# Editing a minibinder against adenylyl-sulfate kinase

The target is adenylyl-sulfate kinase from Actinomycetes.

Target sequence: MRPLEFDAVWINGSVGTGKTTTAEAVGAELERLGVPGAVIDVDWLRRAWPAPAGDRFNEALARANIRAIAANFREHGARVIVSAGVIEAAAELGLVSDALAARRMLHVLLTLDPVVAAARLQARHGEDAGLEWHLRRHPELAGILDRAGFKDEVVVDTTRLSPDAAARAIVARVFPPTGTRITE

Starting binder sequence: MTERERYRRLFIRAFRRMERFKDSHDPDSPAVQLIFDALDRYDRKNPGLPNLYAMYRFVDSAINKAEELERS

Predicted structure:
């Protein structure tokens, strides 16, 4: 069985950067390589209402759901859990890694050129309040993530890379450096 | 259908065609580099939200040139 450097991958990024698409492509690449795994879309795990006044985005609920779901995926045999979700602060990385029961989590930060982001959002959304919100939110959240003070993140530019190319680059980091391979 | 809605439809069609081309080719290929060069030129000329007519023209020209280069 091939050794793994990481048993969790967290796909972070602003709205419109392709977090879910990239996480699904990472999952597909792991499956192609025969690595048992699972994919989590964190936005679906916070969709409950009303939210507590002190936790408007249901972050505590999302972590509780992640913990339960990750335990089930690990019991099913998942060696790598891939999660798509926004993390705005470096301190939160430890909390989600703990919820995933991760030995070592790879933090991926997706980036996208602002003009291309605006173009993709305009091509995806109708001219309504949803489009206007996303156009304002993308640069706002991208700025928050840029200032978050993350340490060891892997930056992936989705302006240039297709989801499949991004996934291959990310999955290459899940394994130990190639200098440890035996070519027999 | 308004004139703005018409240009929006043209832009969406051209932009999706361009993105499919980019996603189906080596990002380092000369054809894909033409697309990125065109987006850089557009960005320099049009700060802020895209002007749909201007962006449609840049995108349509870039994808046509990229496809032409691939055929040669």
């Amino acid at each position: 069985m091939r050794p793994l450097e990481f048993d969790a991958v967290w796909i972070n990024g602003s709205v419109g950067t392709g977090k879910t698409t990239t996480a699904e492509a990472v999952g597909a690449e792991l499956e192609r390589l025969g690595v048992p795994g699972a994919v989590i879309d964190v936005d679906w795990l916070r969709r409950a209402w009303p939210a507590p006044a002190g936790d408007r985005f249901n972050e505590a609920l999302a972590r509780a759901n992640i913990r339960a779901i990750a335990a089930n995926f690990r019991e099913h045999g998942a060696r790598v859990i891939v999660s798509a979700g926004v993390i705005e602060a470096a301190a939160e990385l430890g909390l989600v890694s703990d919820a995933l029961a991760a030995r070592r989590m790879l933090h991926v930060l997706l980036t996208l050129d602002p003009v291309v982001a605006a173009a993709r959002l305009q091509a995806r959304h109708g001219e309504d309040a949803g489009l206007e919100w996303h156009l304002r939110r993308h640069p706002e959240l991208a700025g928050i993530l840029d200032r978050a003070g993350f340490k060891d993140e892997v930056v992936v530019d989705t302006t240039r890379l297709s989801p499949d190319a991004a996934a291959r680059a990310i999955v290459a980091r899940v394994f130990p450096p190639t200098g440890t391979r035996i070519t027999e | 259908m308004t004139e703005r809605e018409r240009y929006r439809r043209l832009f969406i069609r051209a932009f999706r065609r361009m993105e499919r081309f980019k996603d189906s080719h080596d990002p380092d290929s000369p054809a894909v580099q033409l697309i990125f060069d065109a987006l850089d030129r557009y960005d320099r000329k049009n700060p802020g939200l895209p002007n749909l007519y201007a962006m449609y023209r840049f995108v349509d020209s870039a994808i046509n040139k990229a496809e032409e280069l691939e055929r040669s």

All structures and outcomes here are computed rather than measured, with each effect drawn from a comparison of predicted interfaces.

1. D43N, in the binder's second helix, is predicted to stabilize the complex. The starting design has no reliable placement on the target, whereas this mutant settles into one, with N43 hydrogen bonding to target D113. An aspartate here would probably repel D113, while asparagine has a similar shape, no charge and an amide that can donate a hydrogen bond. The mutant becomes the parent sequence, the best design so far and the basis for further edits.

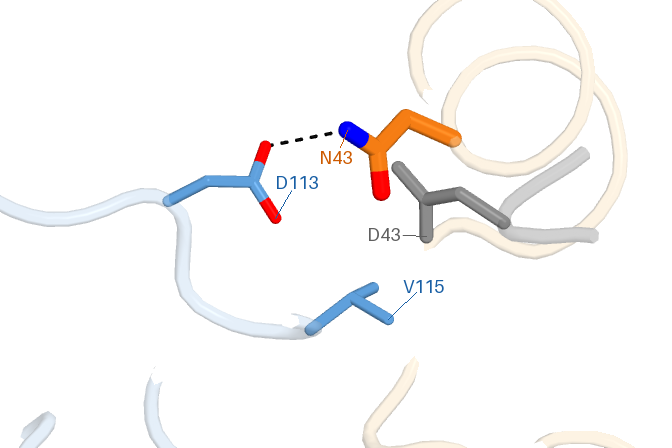
D43N is shown near target D113 and V115, with the old side chain in gray, the new one in orange and the target's residues in blue. Here and below, any dashes link polar atoms that lie close in one sampled model; a bond that most other predictions lack is treated as absent in the text.

2. F11P/F15Y, in the first helix, is predicted to destabilize the complex severely. In the parent sequence, F11 rests against target A119 and Q122, and F15 against A119 and R120; the mutant cannot be placed with confidence. Proline tends to disrupt a helix, and tyrosine adds a hydroxyl that is costly to bury, so either edit could be responsible. Neither is kept.

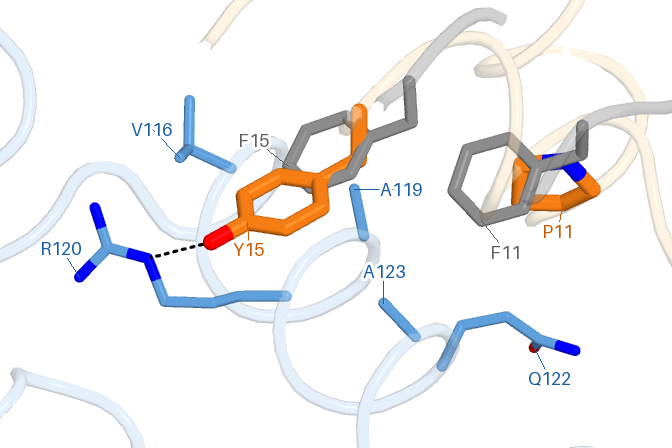
F11P/F15Y is shown with target V116, A119, R120, Q122 and A123.

3. R4E/F36N is predicted to be highly damaging. Binder R4, early in the first helix, forms a salt bridge with target E127, while F36 in the second helix lies against target loop residues T159 and R160. The mutant has no dependable binding position and is discarded. Reversing the charge plausibly turns attraction into repulsion, and asparagine lacks the ring's broad surface, but the two effects cannot be separated here.

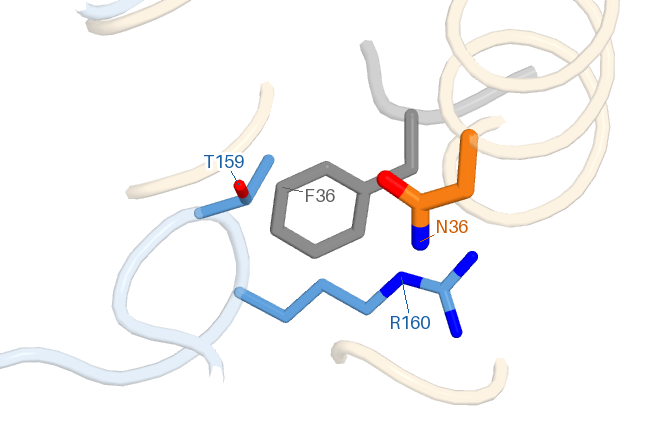
The F36N edit is shown beside target T159 and R160.

4. F36Y is predicted to destabilize the complex. Although the edit only adds a hydroxyl to the ring that meets target T159 and R160, the binder's placement becomes uncertain. The site may lack room or a hydrogen-bonding partner for that group, which suggests that being aromatic is not enough. The parent sequence keeps F36.

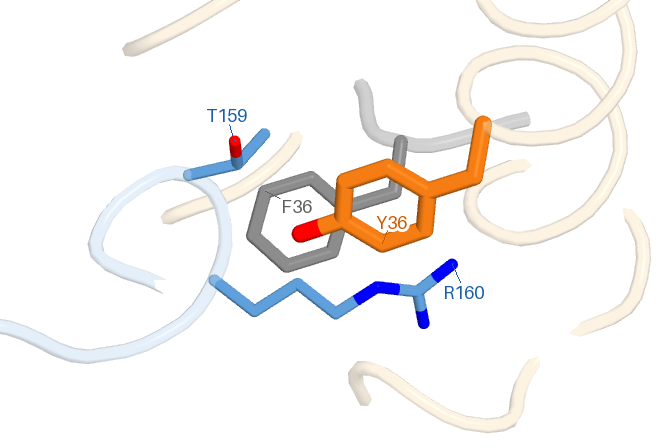
F36Y is shown next to target T159 and R160.

5. I12Q, in the first helix, is predicted to be damaging. Binder I12 makes a nonpolar contact with A123 on a target helix, and with glutamine no clear arrangement of the complex emerges. Alanine's methyl group offers nothing for an amide to bond with, so the loss of a hydrophobic match is a likely cause. The edit is dropped.

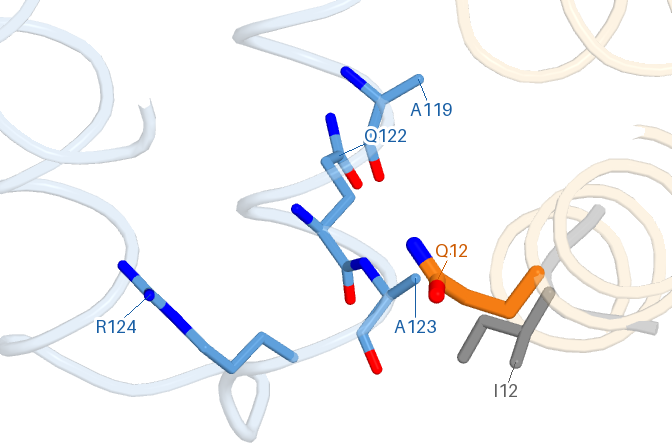
I12Q is laid onto the pose of the parent sequence, near target A119, Q122, A123 and R124.

6. R8K is predicted to be tolerated, leaving the complex about as stable as before. From the first helix, R8 hydrogen bonds to the backbone of target Q122 and H125 and lies along E127. Lysine gives up the backbone bonds but stays against E127 and forms a salt bridge with it. The exchange appears roughly even, and the parent sequence retains R8.

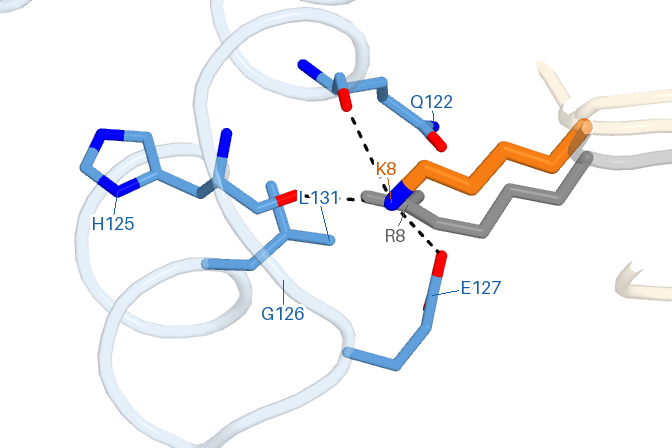
R8K is shown among target Q122, H125, G126, E127 and L131.

7. R4V/E19K is predicted to destabilize the complex greatly. Both original residues form salt bridges from the first helix, R4 with target E127 and E19 with target R120. Valine cannot pair with a charge, and lysine would bring a positive charge toward R120. Either change could explain why the mutant finds no convincing position, and both are set aside.

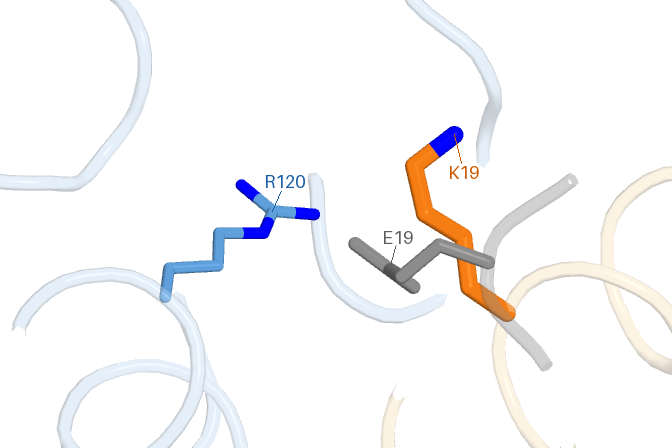
The E19K edit is shown with target R120.

8. I12H is predicted to be damaging. In place of isoleucine's contact with target A123, the prediction gives no trustworthy interface. Histidine differs from glutamine in shape, yet both are more polar than isoleucine and both fare worse, supporting the inference that this spot prefers a nonpolar side chain. I12 stays.

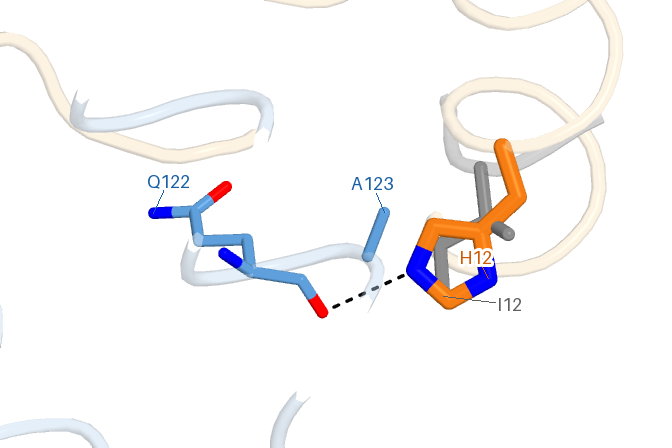
I12H is shown beside target Q122 and A123.

9. I12E/F36E is predicted to be severely damaging. The parent sequence sets I12 against target A123 and F36 against T159 and R160, whereas the mutant's docking is unresolved. Charged groups are costly to withdraw from water, so glutamate probably suits these contacts poorly, though this mutant does not show how much each edit matters. The parent sequence is unchanged.

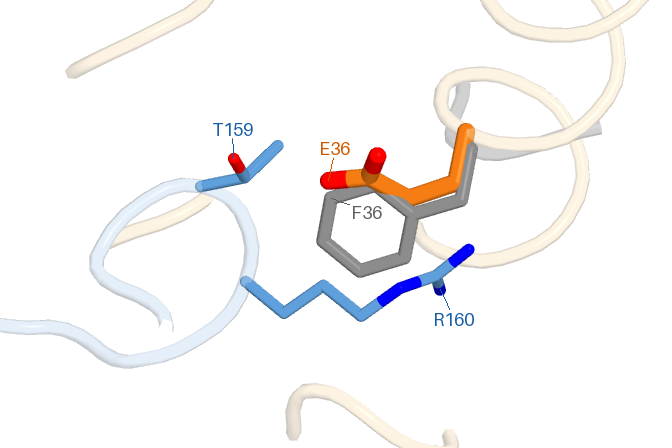
The F36E edit of I12E/F36E is laid onto the pose of the parent sequence, by target T159 and R160.

10. F36E alone is predicted to destabilize the complex sharply, so it needs no help from I12E to cause a large loss. Glutamate might seem a natural partner for target R160, but no well-defined interface replaces the one in which phenylalanine covers T159 and R160. The ring probably uses the nonpolar portions of those residues: a nearby arginine does not always call for an acid. F36 is retained.

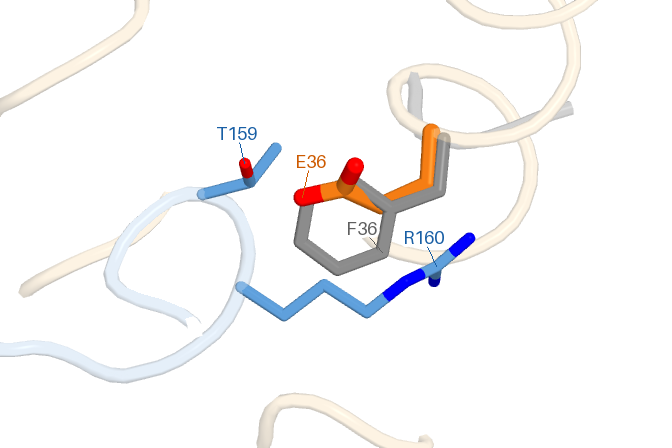
F36E is overlaid on the pose of the parent sequence, with target T159 and R160.

11. E19Y is predicted to be very damaging. The edit removes the carboxylate that pairs with target R120, and the binder is no longer reliably positioned. Tyrosine can stack with arginine in other settings, but here the negative charge seems to matter, or the ring may be too bulky. The parent sequence keeps E19.

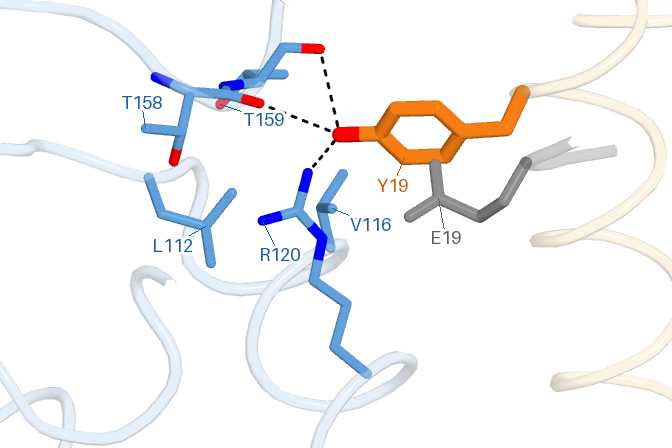
E19Y is shown with target L112, V116, R120, T158 and T159.

12. Y42F, in the second helix, is predicted to be advantageous. The ring sits against target V115 both before and after, so the contacts alone do not explain the gain. One possibility is that removing the hydroxyl gives a better match to the nonpolar valine. Y42F joins D43N in the parent sequence.

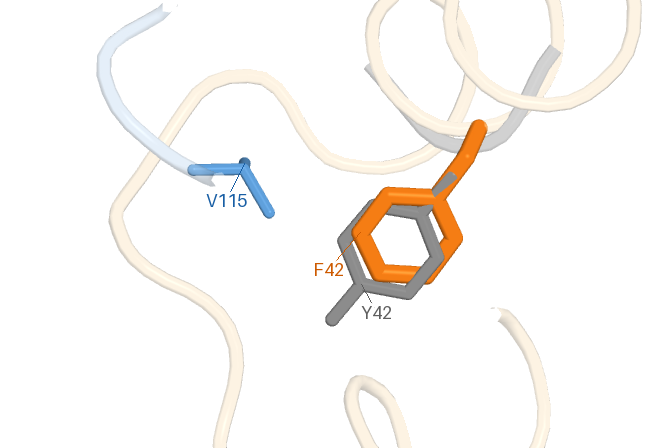
Y42F is shown next to target V115.

13. F15V/Y53E is predicted to stabilize the complex strongly. In the current parent sequence, F15 touches target V116, A119 and R120; valine keeps only V116 and A119. Binder position 53, in the third helix, makes no consistent contact with the target in either form. Elsewhere, binder R8 gains a hydrogen bond to target Q122 and close contact with Q122 and G126, while losing its bond to the H125 backbone. Binder R16 loses its bond to the target A123 backbone, and binder K22 no longer sits near the like charge of target R120. The smaller valine may let the first helix settle differently, but an indirect effect of E53 cannot be excluded. Both edits are carried forward.

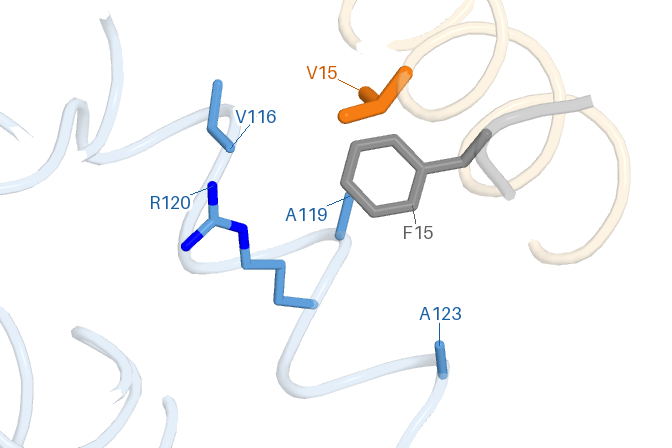
The F15V edit is shown with target V116, A119, R120 and A123.

14. F11Q is predicted to be highly damaging. Binder F11 now covers a nonpolar patch formed by target V115, A118 and A119. Glutamine hydrogen bonds to the V115 backbone but lies snugly against only A119, and binder R8 loses a hydrogen bond to target Q122. The new polar contact apparently cannot repay the lost hydrophobic coverage, so F11 remains.

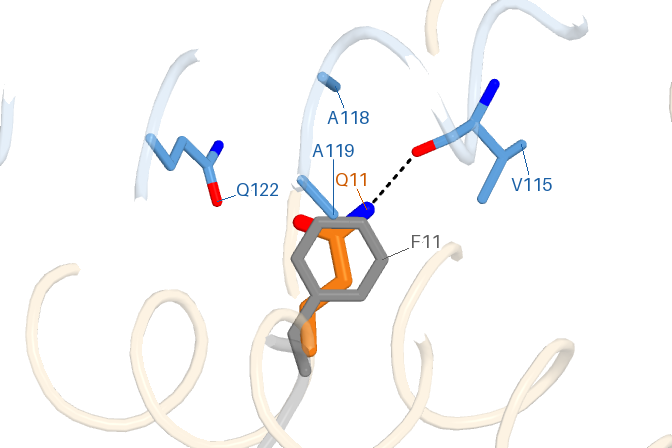
F11Q is shown among target V115, A118, A119 and Q122.

15. M55L, in the third helix, is predicted to be tolerated, with essentially no change in stability. Methionine contacts target A118, while leucine contacts V115 about a helical turn away. One small nonpolar partner seems to serve as well as the other. With no clear gain, the parent sequence keeps M55.

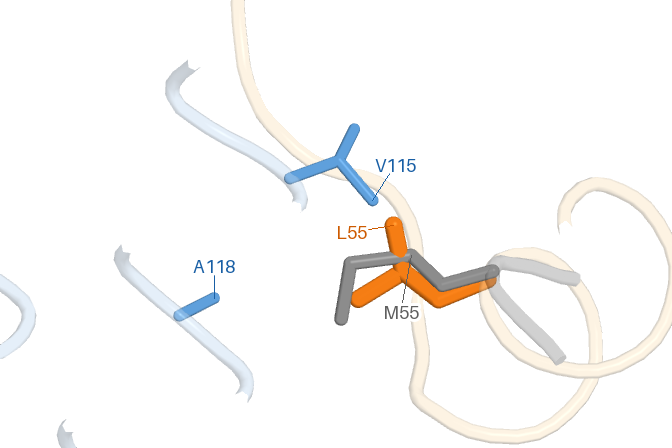
M55L is shown beside target V115 and A118.

16. K22D is predicted to destabilize the complex. From the first helix, K22 hydrogen bonds to the backbone of target T159 and runs alongside T159 and R160. Aspartate trades these contacts for a salt bridge with R160; the backbone of binder P27 also gains a hydrogen bond to R160, and binder L39 meets target V115. Lysine's reach and backbone bond may be worth more than these additions, and the edit is not kept.

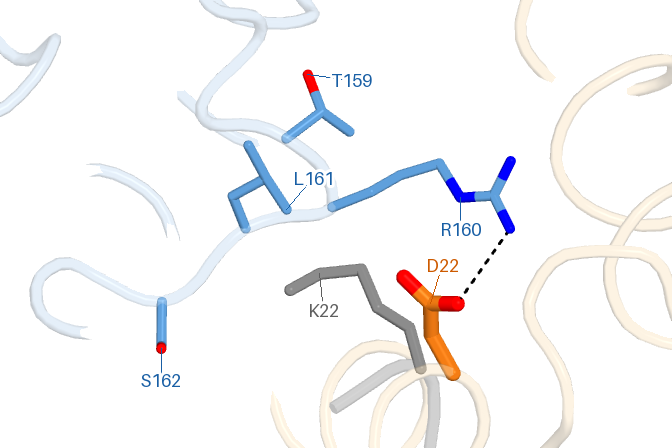
K22D is shown with target T159, R160, L161 and S162.

The best design overall carries F15V/Y42F/D43N/Y53E. It has a confidently modelled interface and is predicted to form a far more stable complex than the starting design.

Final binder sequence: MTERERYRRLFIRAVRRMERFKDSHDPDSPAVQLIFDALDRFNRKNPGLPNLEAMYRFVDSAINKAEELERS

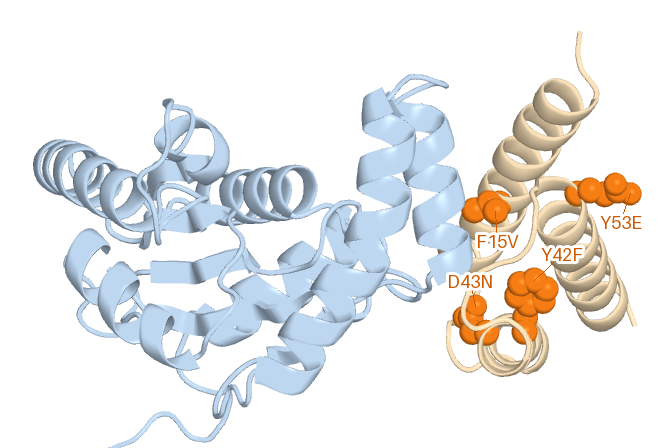
The whole final complex is shown with the target in pale blue, the binder in pale orange and the side chains of F15V/Y42F/D43N/Y53E as orange spheres.

The predictions favor a binder that presents a nonpolar face to the target helix spanning P114 to A123. Binder F11 covers target V115, A118 and A119, I12 meets Q122 and A123, and F42 suits V115 better than tyrosine does. A compact valine at binder position 15 fits against target V116 and A119, although its benefit is seen only together with Y53E. Binder position 55 accepts methionine or leucine, and L39 and L49 add contacts that no edit tests. Against the target loop at T159 and R160, binder position 36 favors phenylalanine.

Around this core, the predictions favor specific polar partners on the binder: a neutral amide at 43 for target D113, glutamate at 19 for R120, arginine or lysine at 8 near E127, and lysine at 22 for the T159 backbone. Binder R4 also pairs with target E127, though it is only ever edited alongside another residue.

The predictions argue against polar replacements at binder positions 11, 12 and 36, against giving up E19, and against aspartate at 43. They also disfavor acids at 22 or 36, where the existing side chains appear to offer more than an opposite charge beside target R160.